Engineer: The target is the bifunctional transcriptional activator/DNA repair enzyme AdaA from Clostridiaceae, possibly just one domain: MLISLNKFFSDKMMDLSITKIDRDNKIPHILDYINKNLSKKLSLDLLSSIFYINKYHLCHLFKKNTGFTVQEYVIYKRIMKAKELLSQGISAVETCDAVGFGDYSNFYRYFKKVVGKTPKEFFMQ

The starting nanobody, numbered sequentially along its chain, is: QVQLQESGGGLVQAGGSLRLSCAASGRTSSIFVVGWFRQAPGKEREFVAAINLLLDTTNYADSVKGRFTISRDNAKNTVYLQMNSLKPEDTAVYYCAARDLERLRPQYDYWGQGTQVTVSS

Modelled complex:
Amino acid sequence: MLISLNKFFSDKMMDLSITKIDRDNKIPHILDYINKNLSKKLSLDLLSSIFYINKYHLCHLFKKNTGFTVQEYVIYKRIMKAKELLSQGISAVETCDAVGFGDYSNFYRYFKKVVGKTPKEFFMQ
Amino acid sequence: QVQLQESGGGLVQAGGSLRLSCAASGRTSSIFVVGWFRQAPGKEREFVAAINLLLDTTNYADSVKGRFTISRDNAKNTVYLQMNSLKPEDTAVYYCAARDLERLRPQYDYWGQGTQVTVSS
Repeated sequence: MLISLNKFFSDKMMDLSITKIDRDNKIPHILDYINKNLSKKLSLDLLSSIFYINKYHLCHLFKKNTGFTVQEYVIYKRIMKAKELLSQGISAVETCDAVGFGDYSNFYRYFKKVVGKTPKEFFMQ
Repeated sequence: QVQLQESGGGLVQAGGSLRLSCAASGRTSSIFVVGWFRQAPGKEREFVAAINLLLDTTNYADSVKGRFTISRDNAKNTVYLQMNSLKPEDTAVYYCAARDLERLRPQYDYWGQGTQVTVSS
């Protein structure tokens, strides 16, 4: 299930029940922040500051609960957003910047690894 | 839905080599970790090797380091386990497994049916 789907269920099914449960579980809120801010800088320092948790504990908590690192999650979500923008006709260069990659070379590499096609090949389909 | 299919198992003499393949089909775009596990008769299933397809990092059990190599093809749909210098204790059913980032849990989400590897002395 997509992280967006977990948040969707939290917002829809659990709005009434989760407000009565332990609000110290930060992982759903960290995931929501990442998903809403993909175009922006998403450093461990920033996330640590926003969520009042040191970087060491953030990394361990995130990995323990999701099985993935923050970096892996961010890269994946940015590439998924890139697929959406390319499908809307936005160019590969514009898409790279819009999803928060600072380097087209990295965008190209990760897009190909995740999607199995280059951004150009995906765009032309 | 992701399906994993192992191939390449068989009978080999000690000191020999085999190459196992794990072909993935279905919705594979969120599959970033593929691993190999093995289970000998009467034993618990144990980790052998894994590859992170996003970061291109690999991890090996101590018992196979230097003898086994995990790799991938360019299309990321097939992961290989090259097994060299095989020993009788490598005899097991070998399973391919994958972790799905969309599931966001610390488990392998999909498993193949297994392929038998038998190493005779």

How does it sit?

Analyst: The structures, and the effect of every edit, are inferred by computation rather than measured. In CDR1, S30 and F32 rest on target Y76, with F32 also reaching V114. In CDR2, N52, L54 and L55 gather around target E72, while D56 forms a salt bridge with target K113. CDR3 runs along target T66 and G67, placing L101 and L104 against a largely aromatic patch that includes target Y73.

Engineer: What happens with R to V at position 103 and P to Q at position 106?

Analyst: This mutant underperforms in silico. Neither CDR3 residue has a firm contact beforehand, though P106 grazes target K64 through G67. No reliable pose emerges afterward, so the cause is unclear.

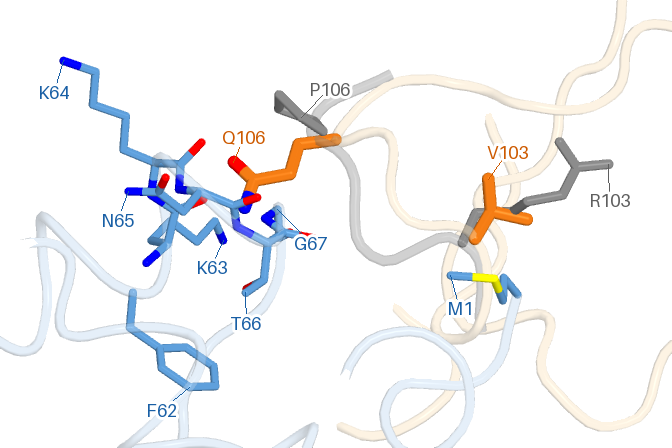
R to V at position 103 and P to Q at position 106, overlaid on the earlier pose near target K64 through G67, with old side chains gray, new ones orange and target residues blue. In every panel, a dashed line is a polar contact in that particular model; the text counts only contacts that most of the models share.

Engineer: And L to I at position 101?

Analyst: It outperforms the start by a wide margin in silico and becomes the working design. I101 keeps leucine's contacts with target F68, Y73 and Y76 and adds E72. Branching nearer the backbone may fit this aromatic surface better.

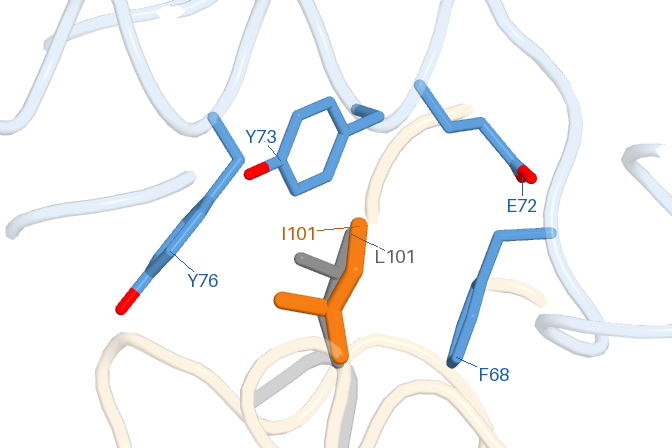
L to I at position 101, with target F68, E72, Y73 and Y76.

Engineer: What about R to E at position 99?

Analyst: That underperforms badly in silico. R99 in CDR3 hydrogen-bonds to the backbone of target G67 and lies against F68. Glutamate, shorter and oppositely charged, holds no lasting contact, and the nanobody adopts a different pose.

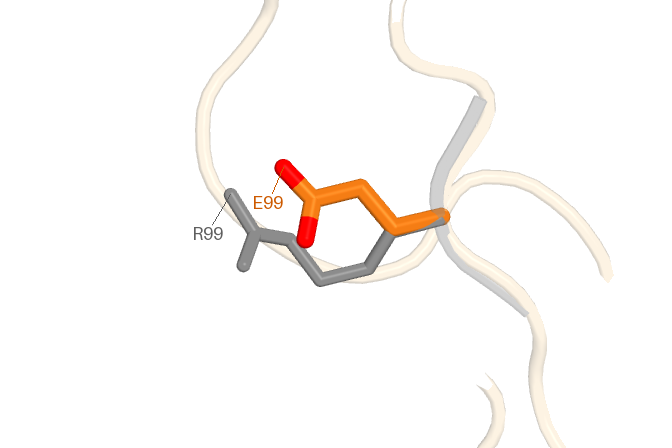
R to E at position 99, with the old binder overlaid on the new pose.

Engineer: In CDR1, F to P at position 32?

Analyst: The mutant underperforms in silico. Proline trades target Y76 and V114 for F68, the pose shifts, and binder S30 leaves Y76 too. The small, rigid ring probably cannot span the same surface.

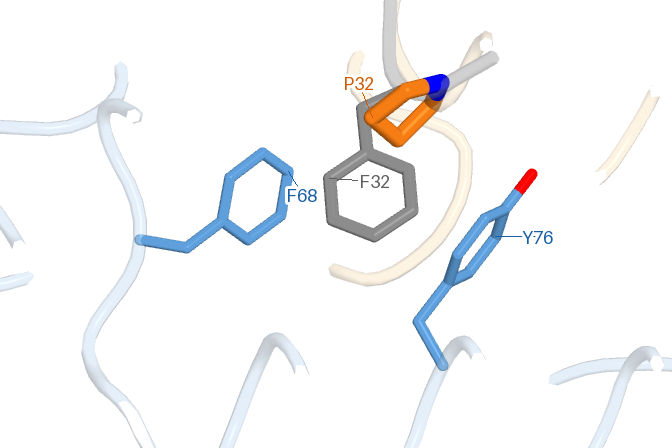
F to P at position 32 near target F68 and Y76, with the old binder overlaid on the new pose.

Engineer: How does L to I at position 54 fare?

Analyst: In silico, it underperforms heavily. L54 nestles against target E72, I75 and Y110 and makes a backbone hydrogen bond to K113, whereas isoleucine meets only Y76. Shape seems to matter here, beyond hydrophobicity.

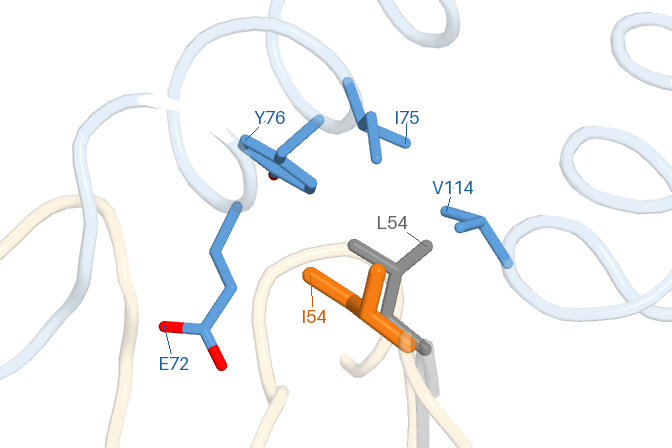
L to I at position 54 near target E72, I75 and Y76, with the old binder overlaid on the new pose.

Engineer: And V to K at position 33?

Analyst: It outperforms in silico and joins the working design. Valine only brushes target F68. Lysine lies against it, hydrogen-bonds to the G67 backbone and forms a salt bridge with E72. Those gains apparently outweigh the like charge of nearby target K63 and some lost contacts, including binder R99's bond to G67.

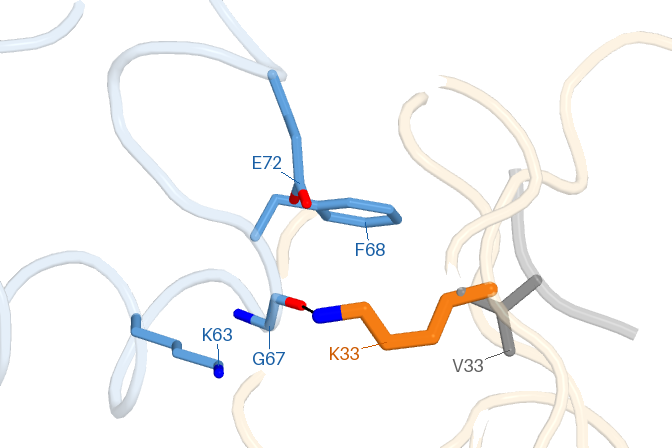
V to K at position 33, with target K63, G67, F68 and E72.

Engineer: What does L to I at position 53 do?

Analyst: It comes out about level in silico and is not kept. Both side chains merely skim target K113.

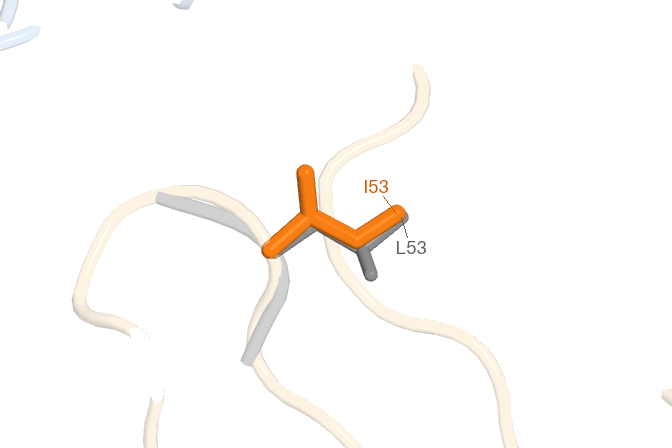
L to I at position 53.

Engineer: Suppose F to M at position 32 comes with N to R at position 52?

Analyst: Together they outperform in silico, and both enter the working design. M32 keeps target Y76 and V114 and adds F68. Where asparagine hydrogen-bonds to target E72, R52 forms a salt bridge and also bonds to the G67 backbone, near K63, taking over these roles from binder K33. The two edits' contributions cannot be separated here.

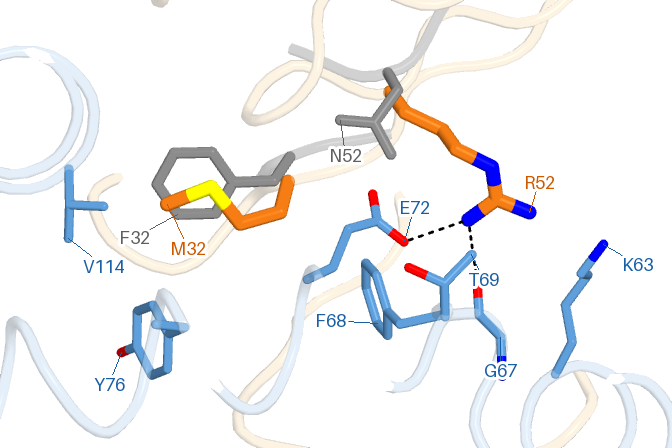
F to M at position 32 and N to R at position 52, with target G67, F68, E72, Y76 and V114.

Engineer: What about S to W at position 30 with P to Q at position 106?

Analyst: The pair underperforms sharply in silico. S30 only grazes target Y76, while tryptophan reaches M80. Glutamine swaps proline's contact with target N65 for G67 and a backbone bond to K64. Despite these additions, binder L54, L55 and R99 each lose a contact, and neither edit can be singled out.

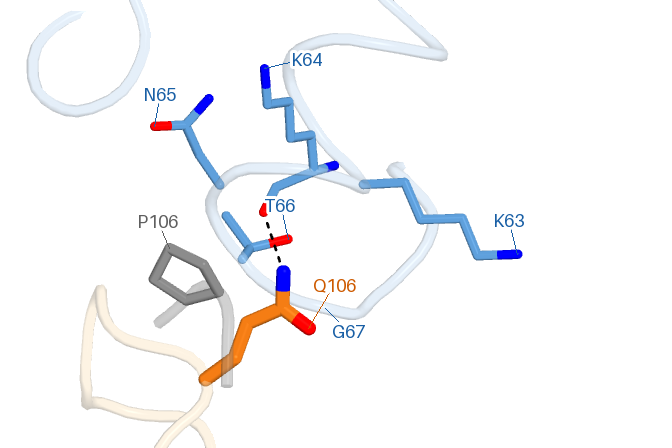
P to Q at position 106, with target K63 through G67.

Engineer: And R to L at position 52?

Analyst: Leucine underperforms in silico. It touches target F68 and E72 but gives up arginine's salt bridge and G67 bond. Binder K33 recovers only the latter, which suggests that pairing a positive charge with target E72 matters.

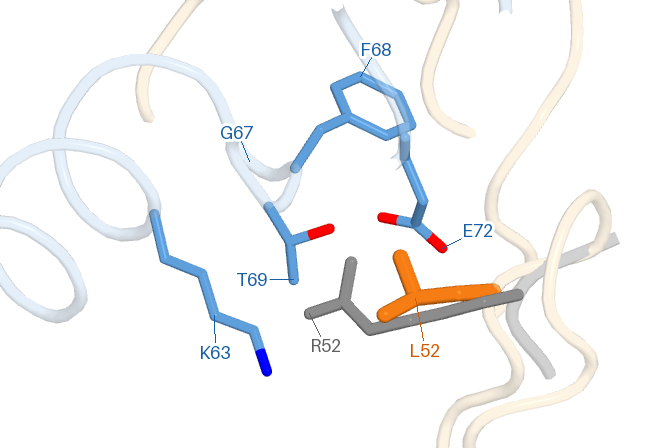
R to L at position 52, with target G67, F68 and E72.

Engineer: Does S to G at position 29 change anything?

Analyst: Hardly anything in silico, so serine stays. It skims target V114, and glycine just as lightly meets Y76 and V114.

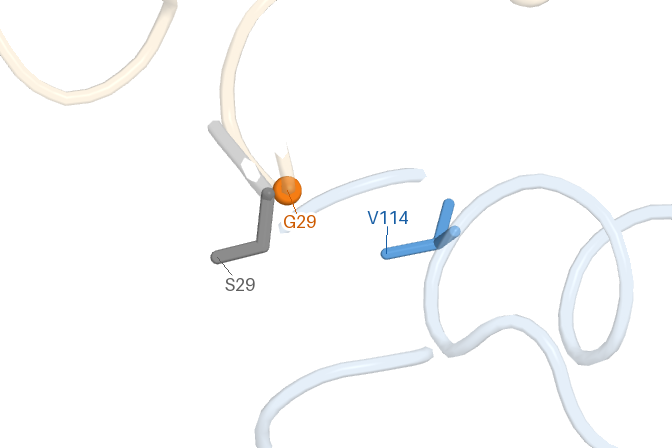
S to G at position 29, beside target V114.

Engineer: How about L to Y at position 55 with D to S at position 56?

Analyst: This mutant underperforms in silico. Tyrosine keeps target E72 and exchanges Q71 for I75 and Y110, while serine forfeits the salt bridge with K113. That lost charge pair is a plausible cause, though tyrosine's bulk could contribute.

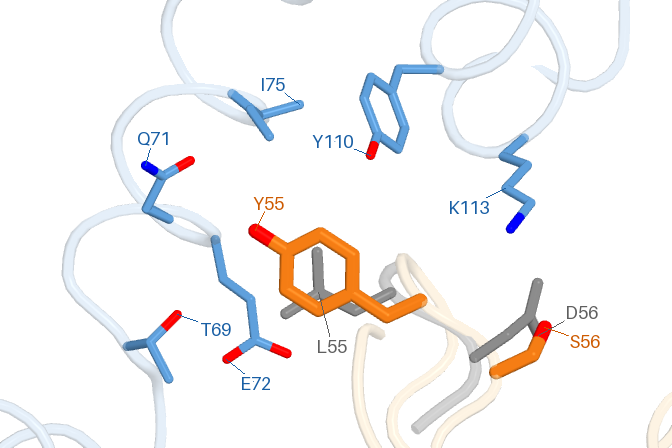
L to Y at position 55 and D to S at position 56, with target Q71, E72, I75, Y110 and K113.

Engineer: In CDR3, L to P at position 104?

Analyst: It roughly ties in silico and is not carried forward. Proline keeps target L31 and T66 but loses F68 and Y73. A regained backbone hydrogen bond between binder R105 and target T66 may compensate.

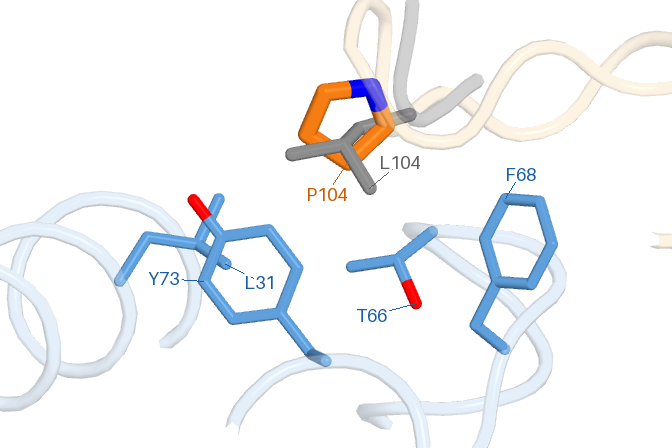
L to P at position 104, with target L31, T66, F68 and Y73.

Engineer: What of R to H at position 52 with L to Q at position 55?

Analyst: They underperform by a large margin in silico. Both new residues hydrogen-bond to target E72, but arginine's salt bridge and G67 bond disappear, as does leucine's packing against Q71 and E72. Neutral hydrogen bonds seem a poor substitute, though each edit's share is unknown.

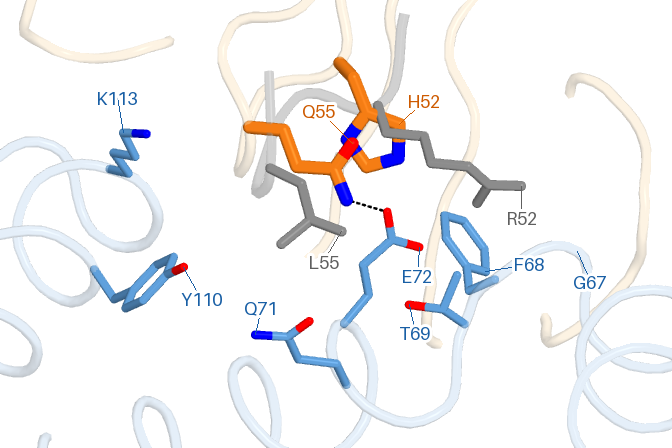
R to H at position 52 and L to Q at position 55, with target G67, Q71 and E72.

Engineer: And L to R at position 54?

Analyst: In silico it underperforms severely, leaving no dependable pose. Arginine would bring a long, charged chain to leucine's place between target I75, Y110 and K113, probably a mismatch in both shape and charge.

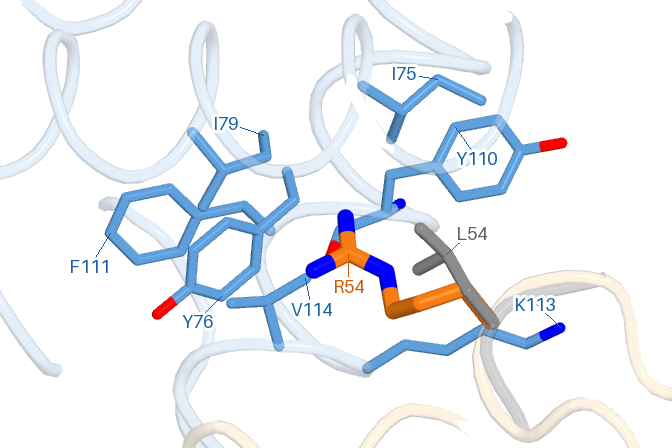
L to R at position 54, overlaid on the earlier pose near target I75, Y110 and K113.

Engineer: What about L to F at position 104?

Analyst: Phenylalanine underperforms markedly in silico. It keeps target Y73 but loses L31, T66 and F68. Since proline is tolerated, the ring may simply be too bulky.

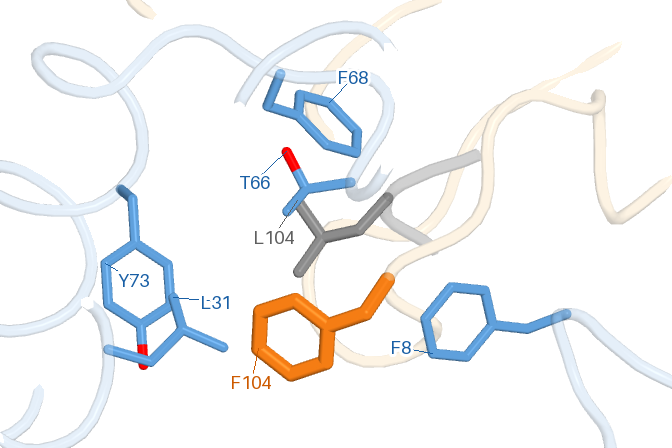
L to F at position 104, with target L31, T66, F68 and Y73.

Engineer: And I to R at position 101?

Analyst: The mutant underperforms steeply in silico, and no pose can be trusted. Isoleucine sits among target F68, E72, Y73 and Y76, a mostly aromatic site that likely suits a compact hydrophobic group better than a long, charged one.

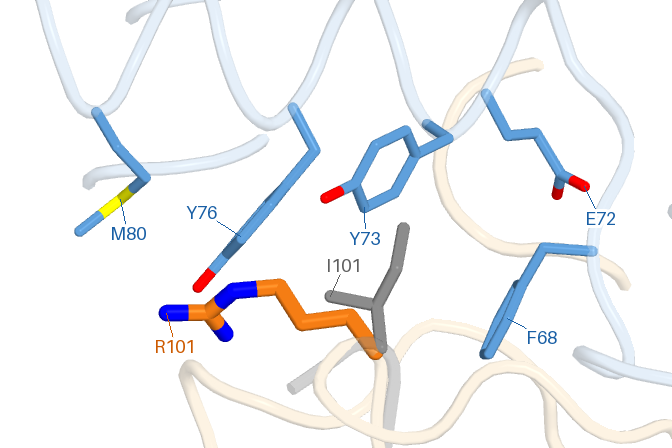
I to R at position 101, overlaid on the earlier pose near target F68, E72, Y73 and Y76.

Engineer: Which design comes out best overall?

Analyst: The working design carrying M32, K33, R52 and I101, which far outperforms the start in silico and has a confidently predicted interface. Its sequence is: QVQLQESGGGLVQAGGSLRLSCAASGRTSSIMKVGWFRQAPGKEREFVAAIRLLLDTTNYADSVKGRFTISRDNAKNTVYLQMNSLKPEDTAVYYCAARDIERLRPQYDYWGQGTQVTVSS

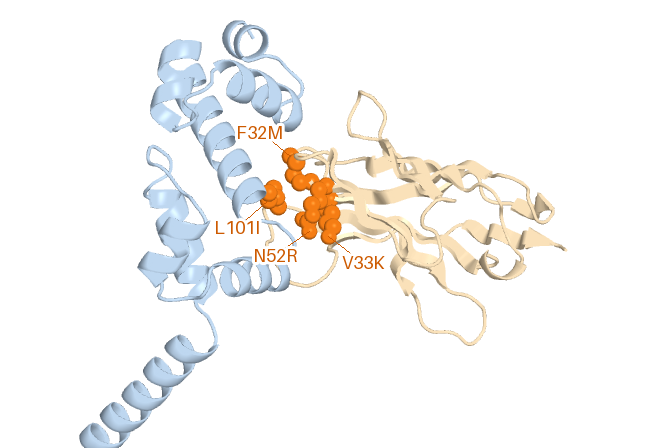
The final complex, with the target pale blue, the binder pale orange and side chains that differ from the start as orange spheres.

Engineer: So what does this target want from a binder?

Analyst: The predictions favor precisely shaped hydrophobic side chains: isoleucine at 101 against target F68, Y73 and Y76, leucine at 54 against I75 and Y110, and something compact at 104 near L31 and T66. Position 32 appears to need enough reach for target Y76 and V114, as methionine or phenylalanine provides.

They also favor a long, positive side chain linking target E72 to the G67 backbone, supplied by binder R52, or by K33 before it. Binder R99 is worth keeping, as are L55 and D56, the latter paired with target K113, though those two are only changed alongside other edits.

Positions 29 and 53 tolerate the modest edits tried. The predictions argue against arginine at 54 or 101, isoleucine at 54, glutamate at 99, proline at 32, leucine at 52 and a bulky ring at 104.